Fitting an antibody to a YlxR domain-containing protein

This site on a bacterial YlxR domain-containing protein posed a problem of mixed chemistry. Acidic and basic side chains lay among small hydrophobic patches and a cluster of cysteines. To cover such a surface, a binder has to bury the nonpolar parts while giving polar groups new partners for the water they lose.

Target sequence: MIKNLKIPVRTCIGCQCKKPKKEMIRIIRTPEGKIEIDKTGKKSGRGAYLCGNVECLDIALRKNNLNRSLKQDIPLQTLDELKKAFLKNIGENN

Starting antibody Fv: VH: QVQLVQSGAEVKKPGASVKVSCKASGYTFTNNLINWMRQAPGQGLEWMGWIFPASGYTTYADKFQGRVTFTLDTSISTAYMELSRLRSDDTAVYYCARRDFGQNGFDYWGQGTLVTVSS VL: DVVMTQSPLSLPVTLGQPASISCRSSQSLQVLIGINRLHWYLQKPGQSPQLLIYLASNRFSGVPDRFSGSGSGTDFTLKISRVEAEDVGVYYCMQTVRYPYTFGQGTKLEIK

The predicted pose of the binder on its target:
């Protein structure tokens, strides 16, 4: 069956696979320039998408793909904070 | 058909190293991670880490960091796992498995390689 | 590390009867709404593990529909609606949320 194109898909910046965006974690640059996890999918700003797994995060950070997707050189401290937030989002305690 | 074929069983003395091969066929080798696991006799499964053939990037479980090395020969679609400074408790069947990015599980496994470390 | 706890560890079953295996994790495996990175494997005697269920509830290609997975968060279940002789082996759950990836202890299913 051919998939209905009304379901939005995005490319994971880690593995480069295309998936429905609801199956991915969005990382955004807000209009104020802050880099954060967009849990709602509705925050304003430039977005990049990752599969919700540590493998895709590792690959994306090593390839510098996040900087390209968000059009910003991200300081190492901000990257570390983002890693911690990502890991918390994907299954560290409630 | 996806297939992972591993090298044959090995017997080693404590302190030696072992290198296990995992030859992939039936898919584009660079598209998927290769994960390594082991299983001591009569015991459960233990994850050792992965290598990504497209990049050579590796991740090792902390327990094995410093003793295990994953390498590739992409010209023959083969991954290698080398474990050094072997101990008797490294006796196990070692498995390679393909990880599918879409499913996140290990969908195809090698047949296993028994490594026996006799003291 | 995420600890994966299976119960029971030994599961004798009469042919044709249902079987159920529980897997509990020490941390939530839900990474997105409806997406739990929990997988089930069967290791038949003398064989390598084979994937049965991925992402908690999806049957892998070629897996009979008598196998089903369910659960979310920290509690997951594998069910076999009618056990057949070929189902004998050790069942493992595994999480792929964070390193190290970890397996349950295994549940040995055997025909009584």
């Amino acid at each position: 069956m051919i998939k209905n194109l009304k379901i939005p898909v995005r490319t994971c910046i880690g593995c480069q696979c295309k998936k429905p965006k609801k199956e991915m974690i969005r990382i955004i640059r807000t209009p104020e320039g802050k880099i954060e996890i967009d849990k709602t999918g509705k925050k304003s700003g430039r977005g990049a998408y990752l599969c919700g797994n540590v493998e895709c995060l590792d690959i994306a950070l090593r390839k510098n793909n996040l900087n390209r997707s968000l059009k910003q050189d991200i300081p190492l401290q901000t990257l570390d904070e983002l890693k911690k937030a990502f890991l918390k989002n994907i299954g560290e305690n409630n | 058909q996806v297939q992972l074929v591993q090298s044959g069983a090995e017997v080693k003395k404590p302190g030696a190293s072992v290198k296990v091969s995992c030859k992939a066929s039936g898919y584009t080798f660079t598209n998927n991670l290769i994960n390594w696991m082991r299983q001591a006799p009569g015991q459960g499964l233990e994850w050792m880490g992965w290598i990504f053939p497209a990049s050579g990037y590796t991740t090792y479980a902390d327990k094995f960091q410093g003793r295990v090395t994953f390498t590739l020969d992409t010209s023959i679609s083969t991954a290698y796992m080398e474990l050094s400074r072997l101990r008797s408790d490294d006796t196990a069947v070692y498995y390679c498995a393909r990880r599918d990015f879409g499913q996140n599980g290990f969908d195809y496994w090698g047949q296993g390689t028994l490594v026996t470390v006799s003291s | 590390d995420v600890v994966m706890t299976q119960s029971p560890l030994s599961l004798p079953v009469t042919l044709g009867q249902p079987a159920s295996i529980s897997c509990r994790s020490s941390q939530s495996l839900q990474v997105l709404i409806g997406i739990n990175r929990l997988h089930w494997y069967l290791q038949k005697p003398g064989q390598s593990p084979q994937l049965l269920i991925y992402l908690a509830s999806n049957r892998f290609s070629g897996v009979p529909d008598r196998f089903s997975g369910s659960g979310s968060g920290t509690d997951f279940t594998l069910k076999i609606s009618r056990v057949e002789a070929e189902d004998v082996g050790v069942y493992y759950c595994m999480q792929t949320v964070r390193y190290p990836y970890t397996f349950g202890q295994g549940t040995k299913l055997e025909i009584k």

All structures and binding outcomes here were predicted from modeled complexes, and none was measured. Numbering is sequential along each chain. Antibody residues are marked heavy or light, and other numbered residues belong to the target. Each candidate was built on the best design so far, called the reference, and compared with it.

In the starting model, the target's helical Glu55 was surrounded by heavy Leu33 and Trp50, a salt bridge from heavy Arg99, and a hydrogen bond from light Tyr101. Heavy Phe101 lay against the cysteines, while light CDR1 reached Glu23 and Met24.

The first candidate changed heavy leucine 33 to isoleucine and heavy arginine 99 to glutamine, and was expected to bind about as well as the reference. The isoleucine still rested on Glu55, and the glutamine replaced the salt bridge with a hydrogen bond. A neutral donor therefore seemed an adequate partner for this carboxylate, at least in this pairing. The starting design remained the reference.

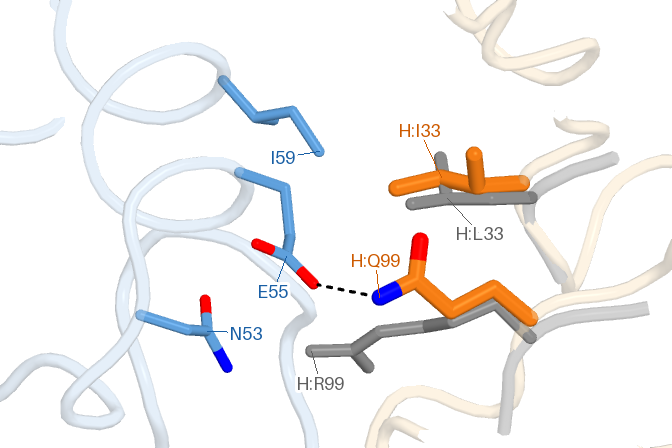
Heavy arginine 99 to glutamine and leucine 33 to isoleucine, with old side chains gray, new ones orange, and target Asn53, Glu55 and Ile59 blue. These views use one predicted model apiece and draw its polar contacts as dashes; a bond that most other predictions lack is treated as absent in the text.

Changing heavy tryptophan 50 to valine, light valine 31 to leucine, light leucine 32 to histidine and light tyrosine 99 to arginine was predicted to reduce affinity sharply. The original residues had touched Glu55, Gly52 and Ile90, Glu23 and Met24, and Val54 and Asp58, respectively. No reliable pose emerged, and with so much of the interface disturbed, no single substitution could be blamed.

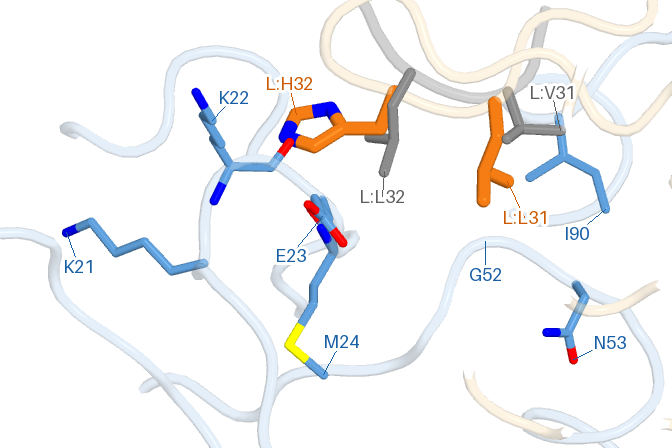
Light leucine 32 to histidine and valine 31 to leucine, overlaid on the reference pose near target Glu23, Met24, Gly52 and Ile90.

Against the reference, heavy glycine 102 to tryptophan with light tyrosine 99 to isoleucine lost heavily on predicted affinity. The glycine had only grazed Lys19, and an indole might have crowded that spot or altered the loop. Isoleucine also could not reproduce the tyrosine's hydrogen bond to Asp58. The model was too uncertain to separate these explanations.

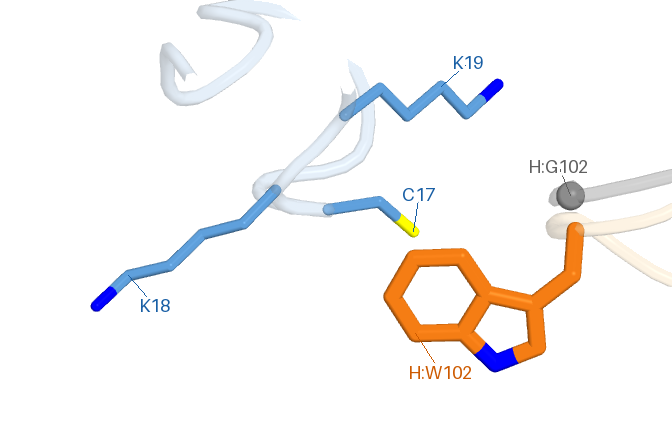
Heavy glycine 102 to tryptophan, overlaid on the reference pose beside target Cys17, Lys18 and Lys19.

Once heavy asparagine 104 became threonine and light tyrosine 99 became phenylalanine, the antibody was predicted to bind far more loosely, with no dependable placement. The asparagine had made no persistent target contact, so suspicion fell on the tyrosine hydroxyl that bonded to Asp58. An effect of the threonine on the shape of heavy CDR3 remained possible.

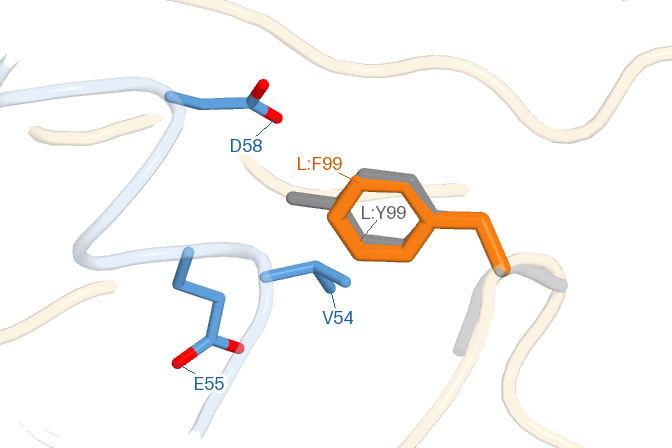
Light tyrosine 99 to phenylalanine, superimposed on the reference pose with target Val54, Glu55 and Asp58.

The candidate carrying heavy threonine 59 to tryptophan and light tyrosine 101 to lysine was expected to bind much less tightly than the reference. The threonine had hydrogen-bonded to Arg62, and the tyrosine had covered Val54 and Glu55 while bonding to the latter. Lysine might seem a natural partner for glutamate, but it lacks a ring's packing surface, and the bulky tryptophan could equally have done the harm. The new contacts could not be established.

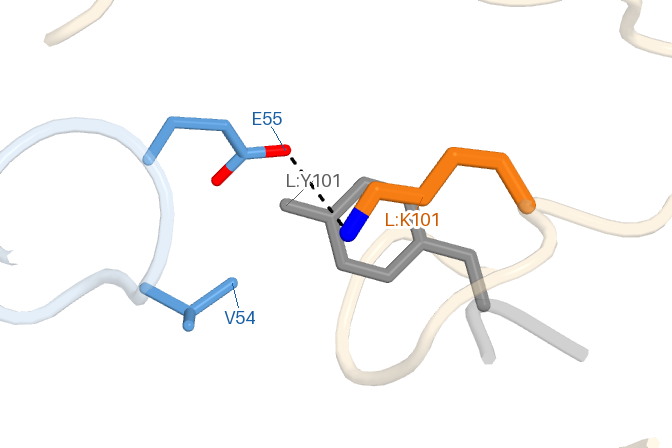
Light tyrosine 101 to lysine beside target Val54 and Glu55.

Heavy tryptophan 50 to leucine with light isoleucine 35 to arginine was predicted to reduce affinity greatly. The isoleucine had rested against Glu23, where arginine could in principle form a salt bridge, but no trustworthy complex supported that idea. Losing the broad indole beside Glu55 may have outweighed any such benefit.

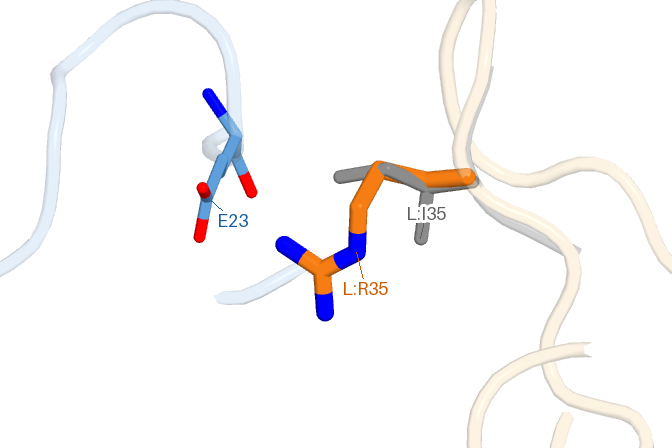
Light isoleucine 35 to arginine, overlaid on the reference pose next to target Glu23.

Against the reference, heavy tryptophan 50 to arginine with light arginine 37 to leucine fell far behind on computed affinity, and its orientation was unresolved. The pair removed the indole from Glu55 and took away an arginine that had touched Asn53 and bonded to the Gly52 backbone. A leucine side chain cannot donate a hydrogen bond, so that backbone may have been left without a partner.

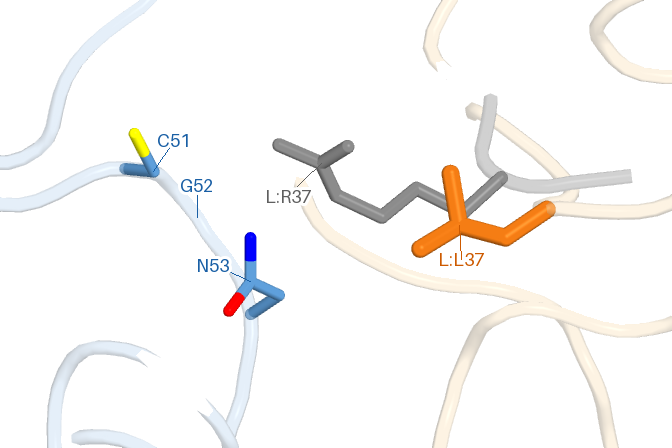
Light arginine 37 to leucine near target Cys51, Gly52 and Asn53.

With heavy tryptophan 50 changed to tyrosine and light tyrosine 101 to alanine, modeled binding became much looser. Both original rings had flanked Glu55. One was now smaller and the other was gone along with its hydroxyl, which plausibly opened the enclosure around the glutamate, though there was no firm pose to confirm it.

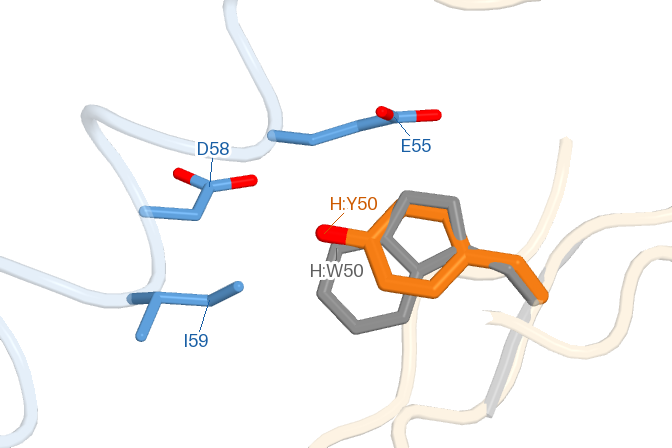
Heavy tryptophan 50 to tyrosine, placed on the reference pose with target Glu55, Asp58 and Ile59.

The candidate with heavy phenylalanine 101 to leucine and light valine 97 to histidine was expected to bind far less tightly, and could not be placed with confidence. The phenylalanine had spanned Cys15, Cys17, Cys56 and Ile59, while the valine touched Ile90. Aromatic rings pack well against sulfur, and leucine may have covered that patch poorly. The histidine also brought polarity to a hydrophobic contact.

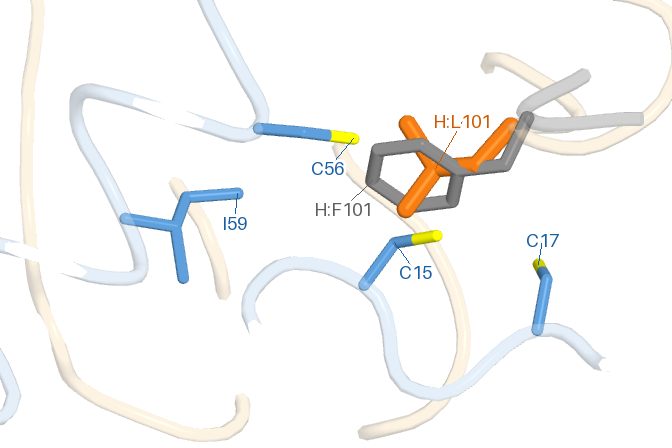
Heavy phenylalanine 101 to leucine among target Cys15, Cys17, Cys56 and Ile59.

Light leucine 32 to valine with light tyrosine 99 to phenylalanine was predicted to cut affinity steeply, leaving the geometry uncertain. Valine offered less reach toward Glu23 and Met24. More tellingly, the same phenylalanine had now fared badly with two unrelated companions, strengthening the inference that the hydrogen bond to Asp58 mattered.

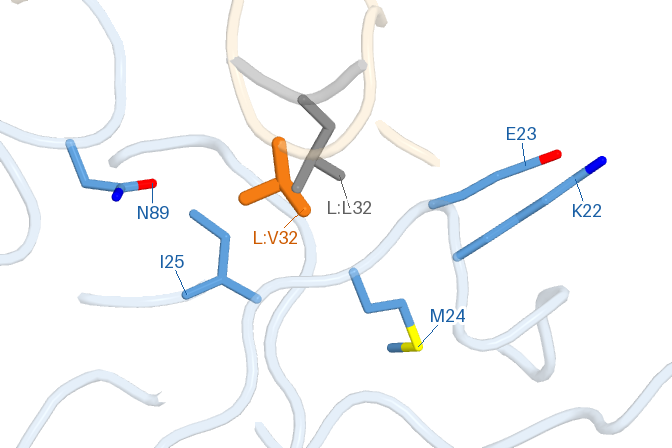
Light leucine 32 to valine, overlaid on the reference pose near target Glu23, Met24 and Ile25.

Against the reference, heavy phenylalanine 101 to tryptophan with light tyrosine 101 to asparagine lost badly on predicted affinity. Tryptophan may have been too large for the cysteine patch, and asparagine too short to replace the ring over Val54 and Glu55. Without a credible pose, both ideas rested on the old contacts.

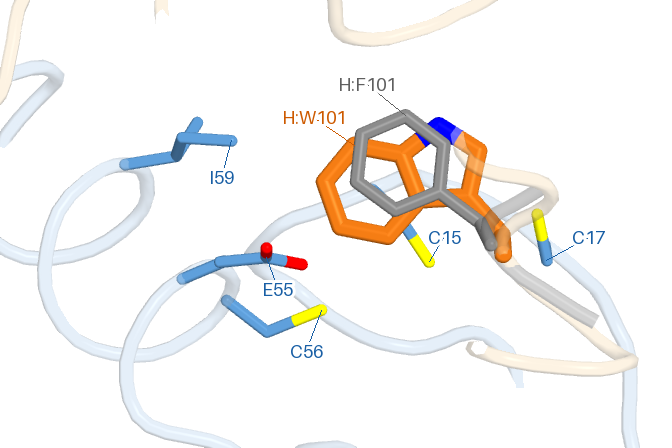
Heavy phenylalanine 101 to tryptophan, superimposed on the reference pose among target Cys15, Cys17, Cys56 and Ile59.

Once heavy phenylalanine 52 became glutamate, light leucine 32 aspartate, and light isoleucine 35 and tyrosine 99 both phenylalanine, predicted binding was far weaker. No arrangement was well defined, but the old contacts suggested several liabilities: a charge facing hydrophobic Ile59, another acid beside Glu23, and again no hydroxyl for Asp58.

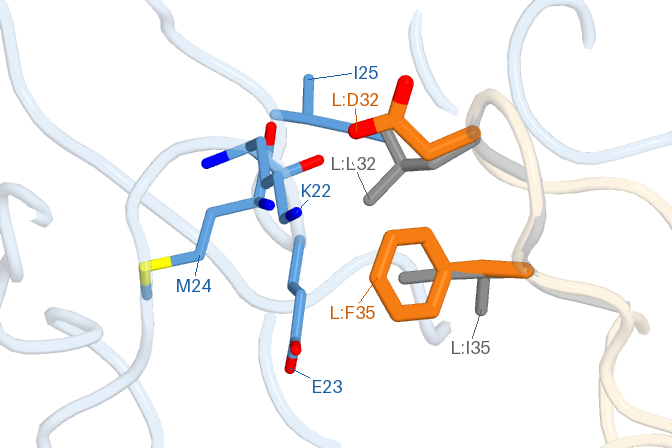
Light leucine 32 to aspartate and isoleucine 35 to phenylalanine, overlaid on the reference pose near target Lys22, Glu23 and Met24.

The candidate with heavy glycine 102 to glutamine and light glutamine 30 to arginine was expected to bind much more tightly than the reference, which was still the starting design. Where the glycine had just brushed Lys19, heavy Gln102 settled against Cys17, a contact that heavy Phe101 gave up. Light position 30 went from skimming Ile90 to lying along Asn93 and Asn94 and bonding to the Asn93 backbone. Longer polar side chains had apparently put two marginal positions to use, though their contributions could not be separated. This became the reference.

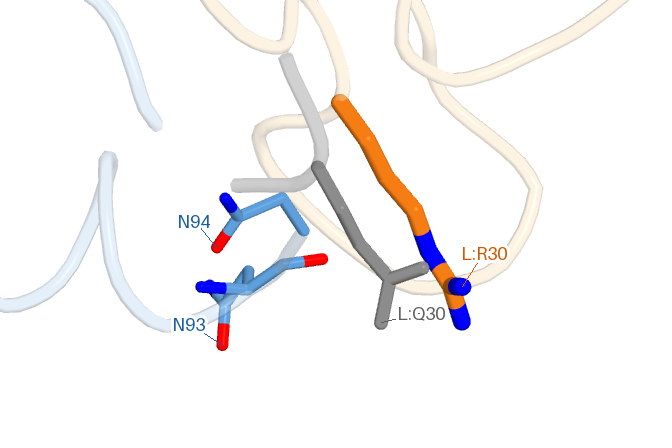
Light glutamine 30 to arginine beside target Asn93 and Asn94.

Changing heavy tyrosine 57 to aspartate, heavy phenylalanine 101 to methionine, light arginine 30 back to glutamine and light tyrosine 101 to histidine was predicted to reduce affinity severely. This removed rings from Arg62 and Lys63 and from the cysteine patch, withdrew the arginine from Asn93, and altered a partner of Glu55. The complex was poorly defined, and any attraction between aspartate and the basic pair evidently failed to compensate.

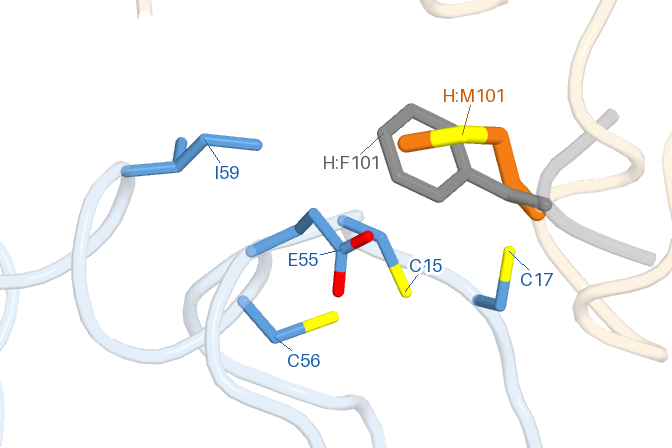
Heavy phenylalanine 101 to methionine near target Cys15, Cys17, Cys56 and Ile59.

Against the reference, a combination of heavy serine 55 to leucine, heavy arginine 99 to lysine, light tyrosine 99 to threonine and light tyrosine 101 to leucine lost by a wide margin on computed affinity. The serine had no stable contact, and lysine kept the positive charge. Stripping both tyrosines from Val54, Glu55 and Asp58 seemed the likelier cause, although no usable pose showed it.

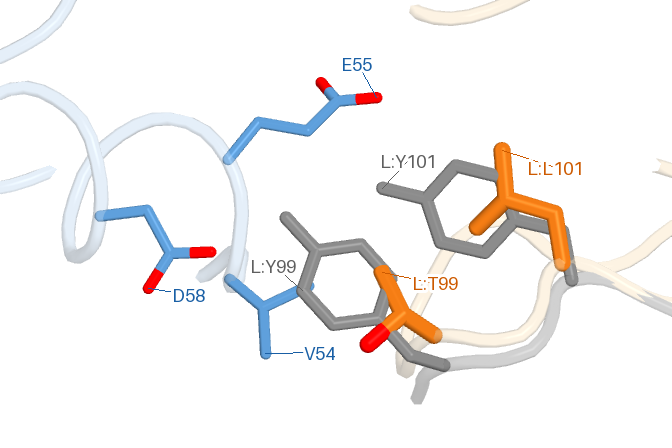
Light tyrosine 99 to threonine and tyrosine 101 to leucine, placed on the reference pose with target Val54, Glu55 and Asp58.

With heavy arginine 99 changed to lysine and light arginine 37 to asparagine, the antibody was predicted to bind more tightly. Lysine preserved the salt bridge to Glu55, and asparagine hydrogen-bonded to Asn53, which the arginine had merely leaned on. Heavy Asn104 also gained a bond to Glu55, while a few contacts lapsed, including the bond from heavy Tyr57 to the Arg62 backbone. The smaller side chains may have let this polar cluster fit together better. Both substitutions were carried forward.

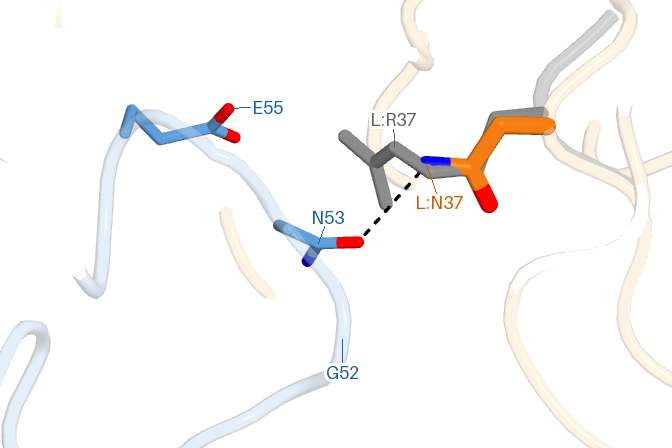
Light arginine 37 to asparagine with target Gly52, Asn53 and Glu55.

The candidate with heavy tyrosine 57 to threonine and light asparagine 37 to valine was expected to bind much less tightly than the new reference. Valine could not keep the bond to Asn53, and threonine offered little surface to the long side chains of Arg62 and Lys63. Either loss could have been responsible, and the binding mode was left unsettled.

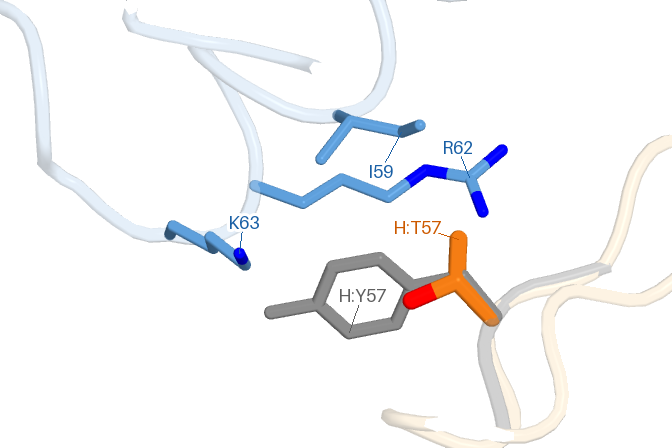
Heavy tyrosine 57 to threonine, overlaid on the reference pose near target Ile59, Arg62 and Lys63.

In the light chain, asparagine 58 to arginine, threonine 96 to methionine, valine 97 to arginine and tyrosine 101 to phenylalanine were together predicted to enhance affinity. Neither of the first two positions had made a lasting contact. Light Arg58 now formed a salt bridge with Glu23, while light Met96 only brushed Val54 and Glu55. Light Arg97, replacing a valine that by then scarcely reached Val54 and Ile90, lay against Leu87 and bonded to the backbones of Phe86, Leu87 and Lys88, a good use of its several donors. Light Phe101 gave up the hydrogen bond to Glu55 but covered that residue and Val54, suggesting that the ring mattered more than the hydroxyl here. All four were kept, with the credit shared.

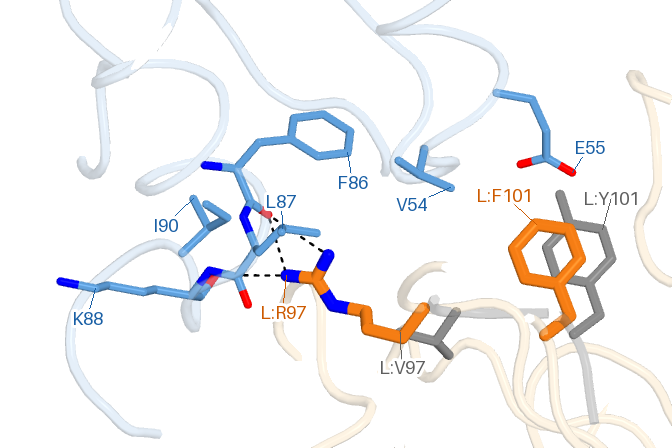
Light valine 97 to arginine and tyrosine 101 to phenylalanine with target Val54, Glu55, Phe86, Leu87 and Lys88.

That candidate was the best overall, with a confidently modeled interface and predicted binding far better than at the start. It carried heavy Lys99 and Gln102, and light Arg30, Asn37, Arg58, Met96, Arg97 and Phe101. Some contacts had shifted: light Asn37 now bonded to the Gly52 backbone and heavy Asn104 to Asn53, while light Arg30 was no longer among the steady contacts.

Final antibody Fv: VH: QVQLVQSGAEVKKPGASVKVSCKASGYTFTNNLINWMRQAPGQGLEWMGWIFPASGYTTYADKFQGRVTFTLDTSISTAYMELSRLRSDDTAVYYCARKDFQQNGFDYWGQGTLVTVSS VL: DVVMTQSPLSLPVTLGQPASISCRSSQSLRVLIGINNLHWYLQKPGQSPQLLIYLASRRFSGVPDRFSGSGSGTDFTLKISRVEAEDVGVYYCMQMRRYPFTFGQGTKLEIK

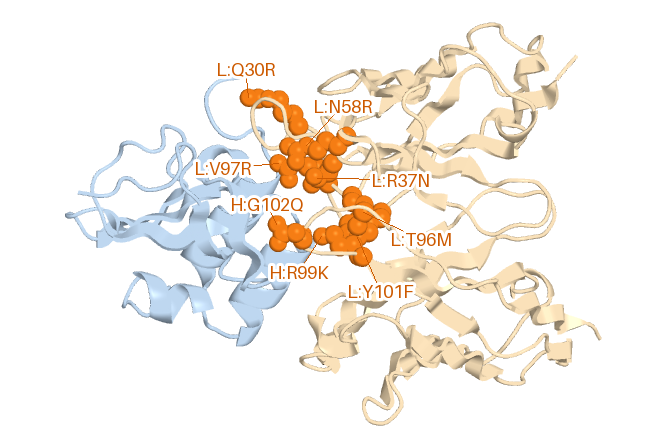
The final complex, with the target pale blue, the antibody pale orange, and side chains that differ from the start as orange spheres.

The predictions favored an aromatic core with well-placed hydrogen-bond donors. Heavy Trp50 and a six-membered ring at light 101 flanked Glu55, with lysine at heavy 99 meeting its charge. Heavy Phe101 covered the cysteines, heavy Phe52 covered Ile59, heavy Tyr57 lay along Arg62 and Lys63, and light Tyr99 offered its hydroxyl to Asp58. Around that core, the preferred designs had a small polar residue at light 37, glutamine at heavy 102, and light-chain arginines reaching Glu23 and the backbone near the target's C-terminus.

The predictions disfavored removing the hydroxyl of light Tyr99, replacing heavy Trp50, Tyr57 or Phe101, putting anything tried other than tyrosine or phenylalanine at light 101, and making light 37 hydrophobic. Each warning was inferred from combined substitutions, but together they favored keeping the central rings and adding polar contacts from positions that had little hold on the target.